Fitting a minibinder to an SRP54-type GTP-binding domain

A tyrosine sits on a loop at the heart of this site, with a pair of aspartates and a proline-phenylalanine patch nearby. The target is an SRP54-type GTP-binding domain-containing protein from Clostridia, possibly just one domain of it. Every structure and binding effect here is a computed prediction, not a measurement.

Target: MDTCVYSFTGHYGSGKTEAAVNFAMKLKRQGRNTALIDLDIVNPFFRSADARELLETLGIRTEIPLYANTNVDVPALTGVMGALIRDEAYDVVLDVGGDDLGAKALGRYREDILSRKKHLQFFVMNPNRPFTKDLPSASRIYDEIEAASGMRCDALVGNTNLLEDTTPEIVLAGLPLLNQLAGQKHVSIAYHAVTEAAADALLKEHGELFREENIIRINRTVKRLF

Starting binder: GRKMTFDELKELFRRYFREEAKKIKKKNLSALQIERAYRKALVKIAEDPEFKKAVKEHEGNKDEFEREVYRQMDKALYEFLKYLRR

Structure prediction before any mutation:
């Protein structure tokens, strides 16, 4: 089975980092040789030490950009990341920053990504967040990410949540907007990022809409102050 | 010491977002550039001594405090976007 580069894009607060981390764990549990690259230049509330330690304990190679100074407008890039992106021995998961700098940083690796036999760019959205609460707003961010990265988004990842208050009903309520965007952009919803309990309920009660291979199970063992 | 109330947390967020919004008002920014301005305000809040103190003061109710921070972020973002579009 060919390895792939998976780019997790989306707005800030979409849950893309949590989706990317849990997707990397899903790949590792499937026996894949897995790497995670953090392309987010600033994350004031993400506690990368907790996520990195867990991922490396699980055998997932993790690369985080080095900040050489305090200039938050320019992401720190290393040749190690470009080489890892090109390395066909790995499934590579890219956690892309949720602003214009993040999308541009992804674009700097465009040639490395496009050199892979398989590459997929995901647009992660939470329909409950202000930037993606309606179709025009979600579509605008989707288009801006494509323009800034120089690459098309291939599919959506739905992350309809209210944190620990996420229920199957909340996930289902988010589907109309996700389906509208998917239809407008001519893509599919590749994954739903949901809690373990919501995943079990959705699979049992809505198997016509949800299958295990299209679910990213969110594990709360990676703490965030947000 | 007295814990920062959730109303005080709200005012902290509103202050920083209003300051950042004033800097970029009337600029023709993309949605992703507005997201970066939003993130700049969040970085400043994260570095604020009163916010850092509030985080420490709420270690005993960490989950409740985190939910309130998320709620204030959402409210501030809505007002931020509304202010920029006026």

The 86-residue binder meets the target mainly through helices 2 and 4, with helix 2 lying against that tyrosine, Y12. In each trial, a script makes swaps in the template, the best design so far. Swapped residues are always the binder's, and the residues they touch are the target's.

Trial 1. Only a predicted gain in binding earns a place, so do A31→M, Y70→M and Y78→S qualify? A31, on helix 2, touches the target's R140, and its backbone hydrogen-bonds to E144. On helix 4, Y70 grazes L163 and Y78 has no steady partner.

Prediction: They qualify, and this becomes the template. M31 adds packing against I141 and E144, while M70 settles against L163 and L225. The flexible methionines may fill these surfaces better, though no swap is tested alone.

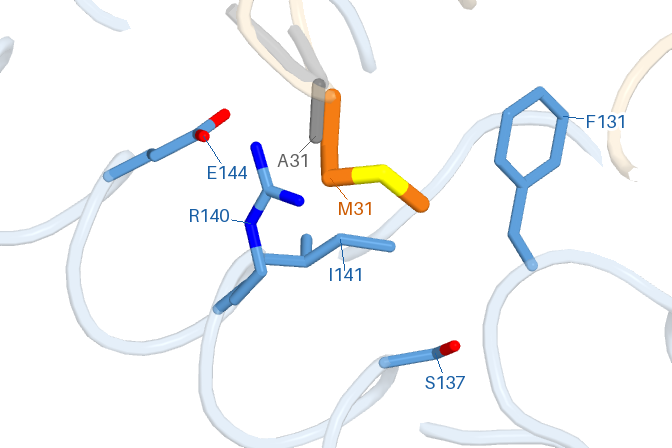
A31→M near the target's R140, I141 and E144, with the old side chain gray, the new one orange and target residues blue. In every panel, a dashed line is a polar contact in that particular model; the text goes by what most predictions agree on, which may be fewer bonds.

Trial 2. Would M31→E, L42→Q and D74→F strengthen predicted binding? M31 rests on the target's R140, I141 and E144, and L42, on helix 2, on Y12 and F45. D74, on helix 4, forms a salt bridge with R129.

Prediction: No, it weakens sharply, with no reliable placement of the binder. Lost hydrophobic packing, a broken bridge or a new acid near E144 could each contribute.

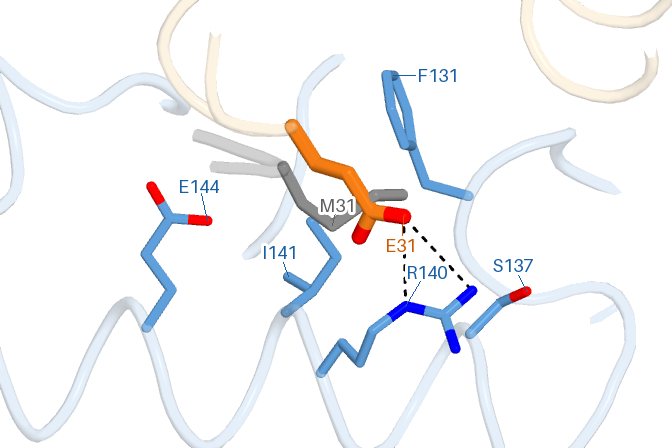
M31→E near the target's R140, I141 and E144.

Trial 3. Do R39→F, E66→A and D74→N leave modelled binding better or worse? R39, on helix 2, packs against the target's Y12 and pairs with D40 and D99. E66, on helix 4, pairs with R220, and D74 with R129.

Prediction: Much worse, and the model cannot settle on a pose. All three swaps remove a charged partner, which may be too much at once.

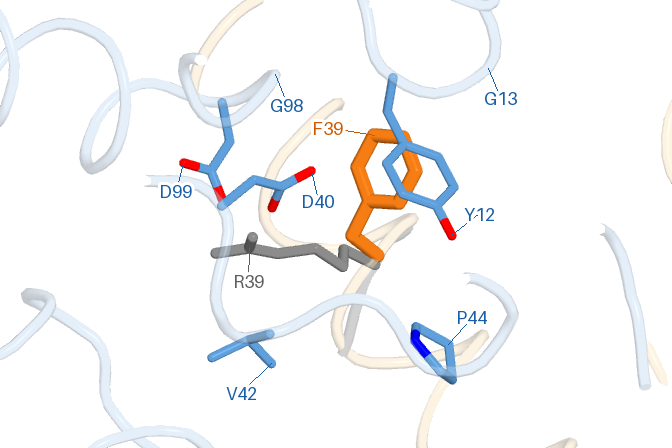
R39→F, overlaid on the template's pose, near the target's Y12, D40 and D99.

Trial 4. Do L29→I, R67→H and D74→Q weaken the computed interaction? L29, in a loop, brushes the target's R140. R67, on helix 4, lies against L163 and E164, and D74 holds R129.

Prediction: Yes, severely, leaving no trustworthy pose. Glutamine can hydrogen-bond but cannot balance arginine's charge, so position 74 is again a suspect.

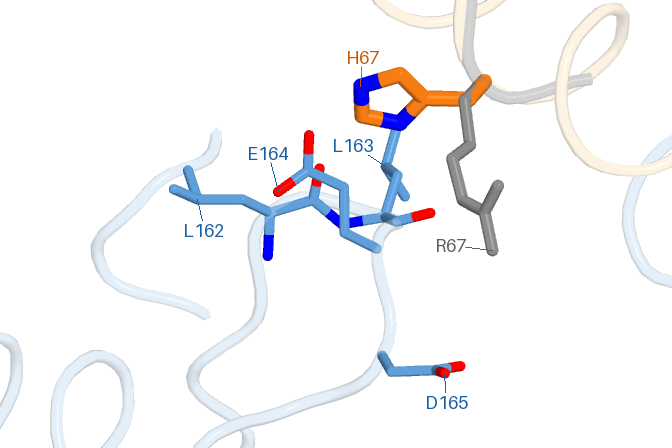
R67→H, overlaid on the template's pose, near the target's L163, E164 and D165.

Trial 5. Do R36→I, R39→A and K62→R count as an improvement? The two helix 2 arginines pair with the target's acids, R36 with D100 and R39 with D40 and D99. K62, on helix 4, touches F226.

Prediction: They don't; binding falls steeply and no convincing pose emerges. Removing both arginines probably leaves the acidic patch poorly matched.

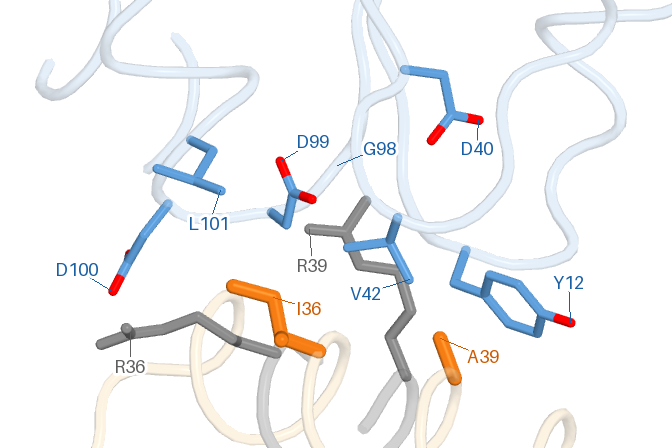
R39→A and R36→I near the target's D40, D99 and D100.

Trial 6. With L32→F and D74→L, would predicted binding get stronger? L32, on helix 2, nestles among the target's D99, D100, E144 and I145, while D74 pairs with R129.

Prediction: No, it gets far weaker, and the pose is uncertain. A ring may crowd leucine's niche, and L74 offers R129 no charge.

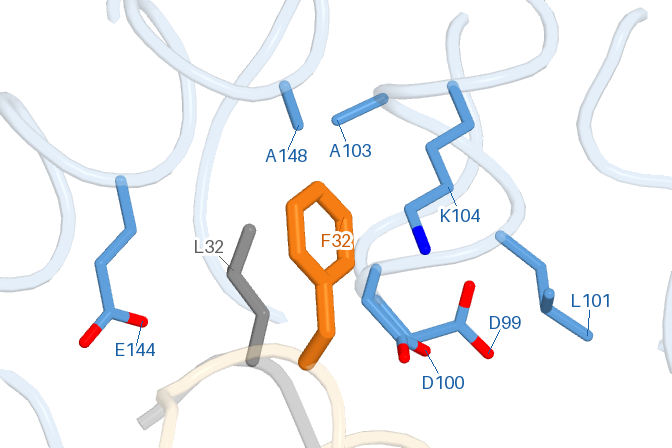
L32→F, overlaid on the template's pose, near the target's D99, D100 and E144.

Trial 7. Is modelled binding better or worse with R36→Y and K62→M? R36 bridges to the target's D100 and packs against D99 and L101. K62 leans on F226.

Prediction: Worse. Y36 hydrogen-bonds to D73 but gives up D100, while M62 keeps F226 and adds R224. The lost salt bridge is the likelier cost.

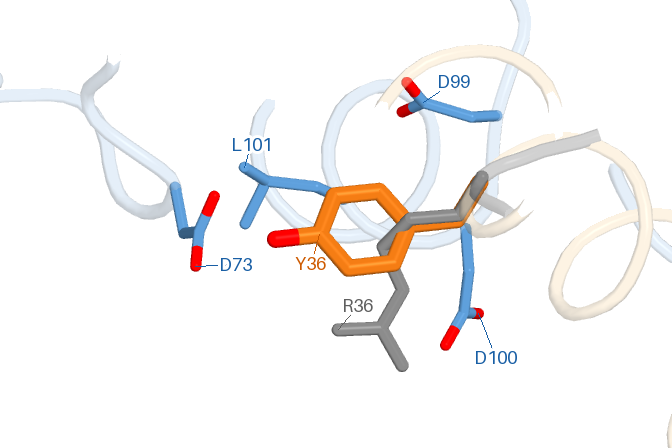
R36→Y near the target's D73, D99, D100 and L101.

Trial 8. Do M31→L, R39→Y and D74→M loosen the computed interaction? M31 covers the target's R140, I141 and E144, R39 pairs with D40 and D99, and D74 with R129.

Prediction: Yes, greatly, with no dependable pose. A ring may fit poorly at 39, and the R129 bridge is gone again, but the causes can't be separated.

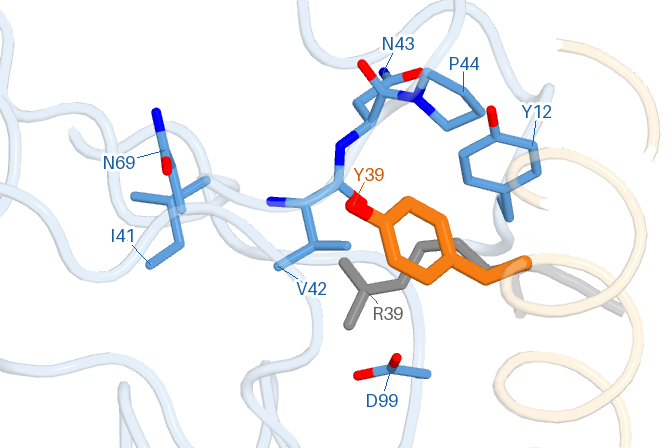
R39→Y, overlaid on the template's pose, near the target's Y12, V42 and D99.

Trial 9. Do E35→S and R67→N make the cut? E35, on helix 2, packs against the target's H11, D99 and F131 and hydrogen-bonds to the backbone of Y12. R67 touches L163 and E164.

Prediction: They do; binding rises sharply, and this becomes the template. S35 hydrogen-bonds to the backbones of both Y12 and G98, while N67 only skims its neighbors. A small neutral hydroxyl plausibly suits this spot better than an acid beside D99.

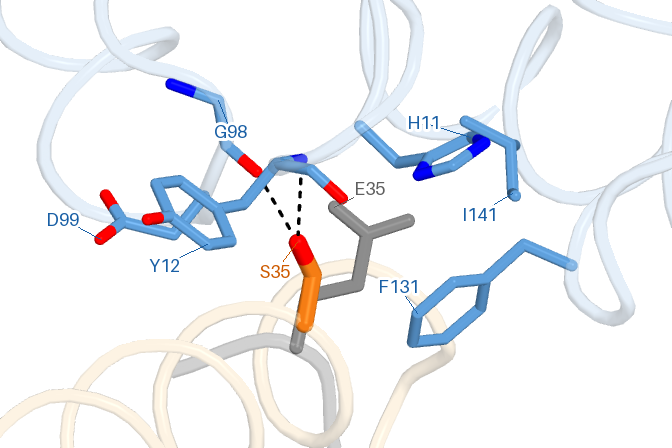
E35→S near the target's Y12, G98, D99 and F131.

Trial 10. Would L32→P and L81→F tighten predicted binding? L32 makes backbone hydrogen bonds to the target's D100 and E144. L81, on helix 4, packs against P130 and F131.

Prediction: No, it weakens drastically and the pose becomes unreliable. Proline has no backbone NH to donate, and F81 may be too bulky.

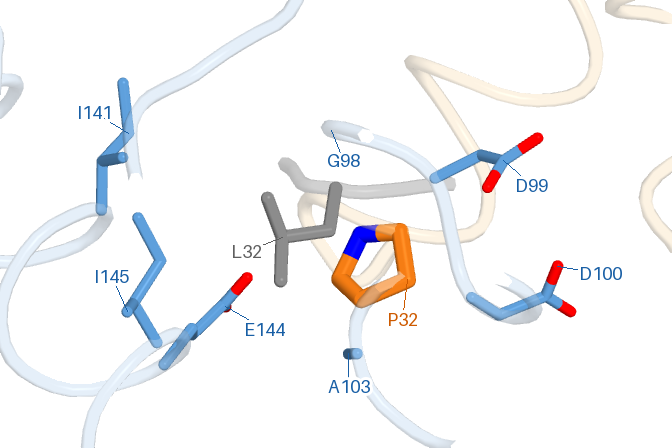
L32→P near the target's D99, D100, E144 and I145.

Trial 11. Do M31→S, S35→E and N67→R help or hurt? M31 spans the target's S137, R140, I141 and E144, S35 bonds to Y12 and G98, and N67 skims L163, E164 and D165.

Prediction: They hurt badly. S31 packs only against I141, and E35 loses the G98 bond. Those losses seem to outweigh R67's new salt bridge to D165.

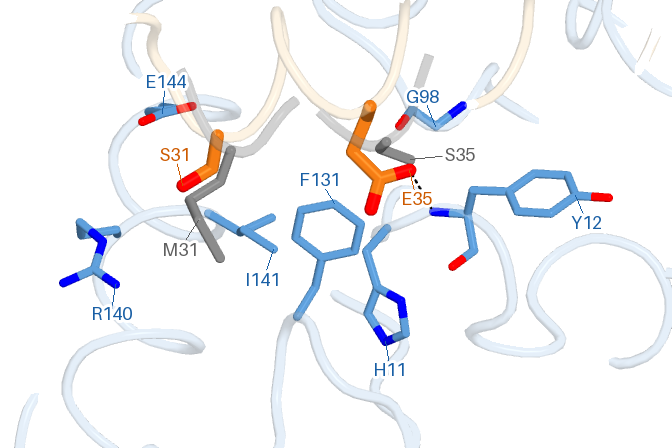
S35→E and M31→S near the target's Y12, G98, I141 and E144.

Trial 12. Do N67→K and S78→G weaken the modelled interaction? N67 is in light contact with the target's L163, E164 and D165, and S78 rests on P130.

Prediction: No, it is essentially unaffected, and the template stays. K67 pairs with D165 and G78 eases off P130, so these contacts may be minor or may cancel.

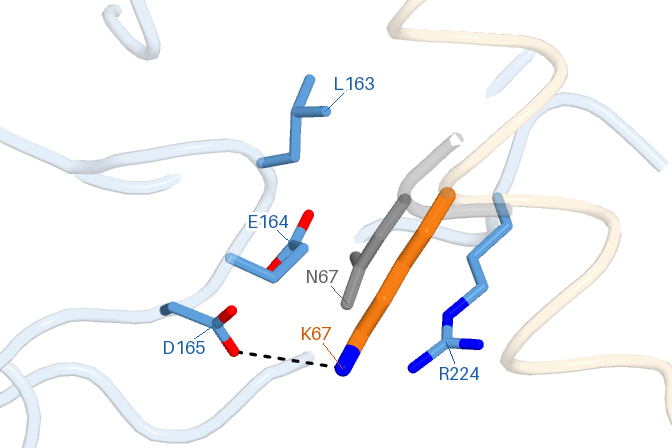
N67→K near the target's L163, E164 and D165.

Trial 13. Do M31→V, L32→Y and V43→L earn a place? M31 and L32 both grip the target helix carrying E144, and L32 also touches D99 and D100. V43, on helix 2, has no lasting contact.

Prediction: They don't; binding drops steeply, with no credible pose. Valine may lack methionine's reach, and tyrosine may overfill leucine's niche.

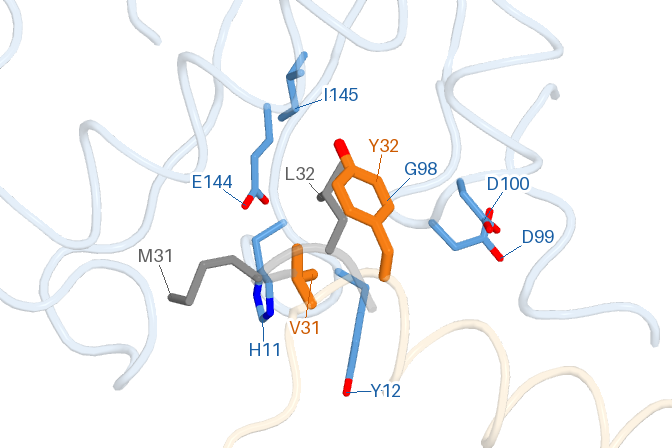
L32→Y and M31→V near the target's D99, D100, E144 and I145.

Trial 14. Would I24→M and R39→Q strengthen predicted binding? I24, on helix 1, has no steady target contact. R39 now packs against the target's Y12 and V42 and bridges to D99.

Prediction: Yes, and this becomes the template. Q39 packs against Y12 and N43 without a salt bridge, so charge looks dispensable here. M24 still has no steady partner, and the contacts don't clearly explain the gain.

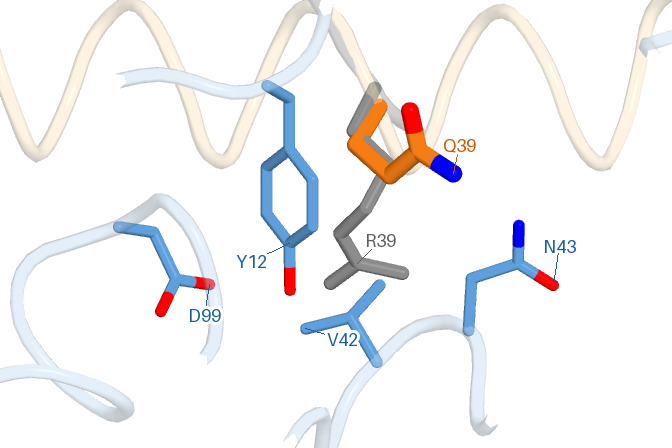
R39→Q near the target's Y12, V42, N43 and D99.

Trial 15. Is computed binding better or worse with Q33→E, E64→R and N67→L? Q33, on helix 2, touches the target's D100. On helix 4, E64 has no regular partner and N67 touches E164.

Prediction: Neither; it looks about equal, so the template stands. R64 bridges to E164 and D165, and L67 touches D165. Any benefit may be offset by E33's like charge beside D100.

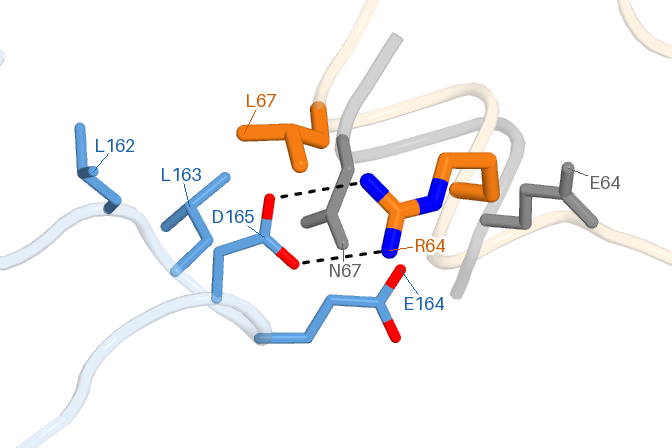
N67→L and E64→R near the target's E164 and D165.

Trial 16. Do Q39→K, N67→L and L77→V weaken the modelled interaction? Q39 touches the target's Y12 and N43, and N67 touches E164. L77, on helix 4, covers P130 and F131.

Prediction: No, it hardly changes, and the template is kept. K39 retains Y12 and pairs with D40, L67 adds L163, and V77 keeps both partners. Position 39 seems to accept a slender polar chain, charged or not.

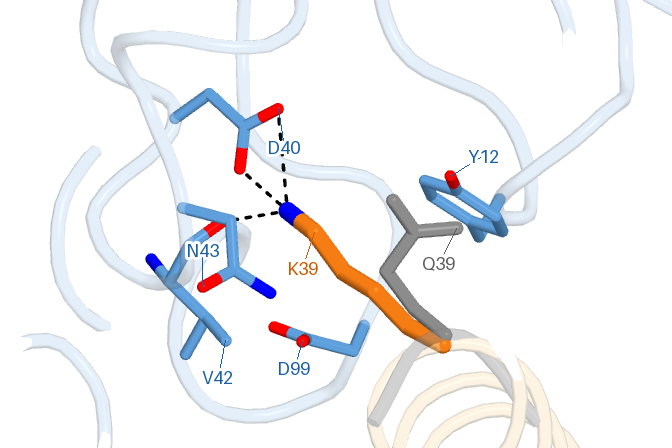
Q39→K near the target's Y12, D40 and N43.

Trial 17. Do M31→K, D63→N and N67→R qualify as a gain? M31 packs against the target's F131, R140, I141 and E144. D63 and N67, on helix 4, both touch E164.

Prediction: They don't; binding falls a long way and the binder adopts a different pose. K31 pairs with D165, while N63 and R67 move to D99. Losing methionine's hydrophobic anchor may let the charges find other partners.

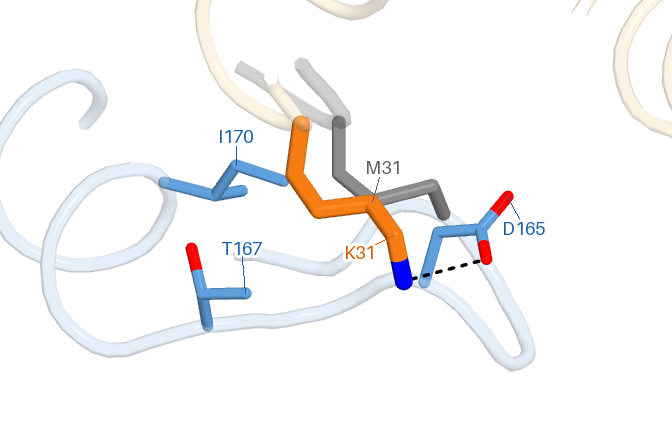
M31→K, with the old binder overlaid on the new pose, near the target's D165, T167 and I170.

Trial 18. Would N67→R and S78→Y make predicted binding stronger? N67 touches the target's E164, and S78 grazes P130.

Prediction: No, it stays about the same, as does the template. R67 bridges to E164 and D165, and Y78 packs against P130. Arginine's apparent harmlessness here suggests that serine 35 drove the gain in trial 9.

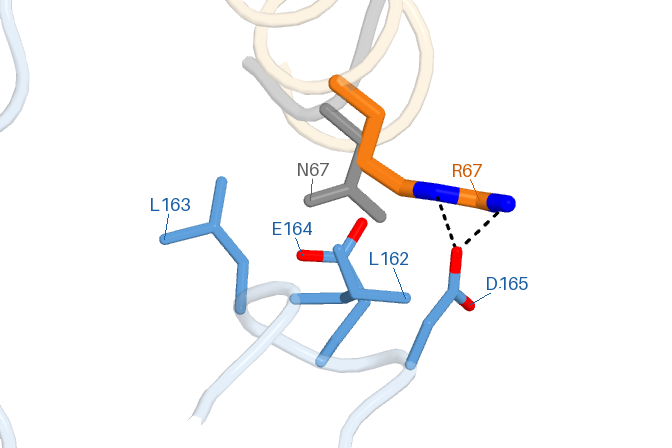
N67→R near the target's L163, E164 and D165.

The best design comes from trial 14 and carries I24→M, A31→M, E35→S, R39→Q, R67→N, Y70→M and Y78→S. It has a confidently modelled interface and is predicted to bind far better than the start.

Final binder: GRKMTFDELKELFRRYFREEAKKMKKKNLSMLQISRAYQKALVKIAEDPEFKKAVKEHEGNKDEFENEVMRQMDKALSEFLKYLRR

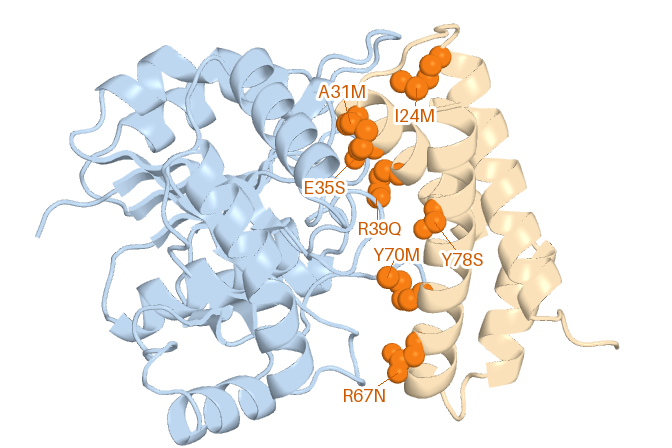
The final complex, with the target pale blue, the binder pale orange and side chains that differ from the start as orange spheres.

So what does this target want? On the binder's helix 2, the predictions favor methionine at 31 against the target's R140, I141 and E144, and leucine at 32 between D100 and I145. They favor a small hydroxyl at 35 for the Y12 and G98 backbones, arginine at 36 for D100, and glutamine or lysine at 39 beside Y12. On helix 4, they favor aspartate at 74 for the target's R129, with hydrophobic residues at 77 and 81 over P130 and F131 and at 70 against L163. Positions 67 and 78 look tolerant, and extra salt bridges to E164 and D165 bring no clear predicted gain.

The predictions discourage replacing the binder's M31 or D74, putting a ring or proline at 32, restoring the acid at 35, dropping R36, and using a ring or alanine at 39. Each of those swaps is tested only alongside others, so these are patterns rather than isolated effects.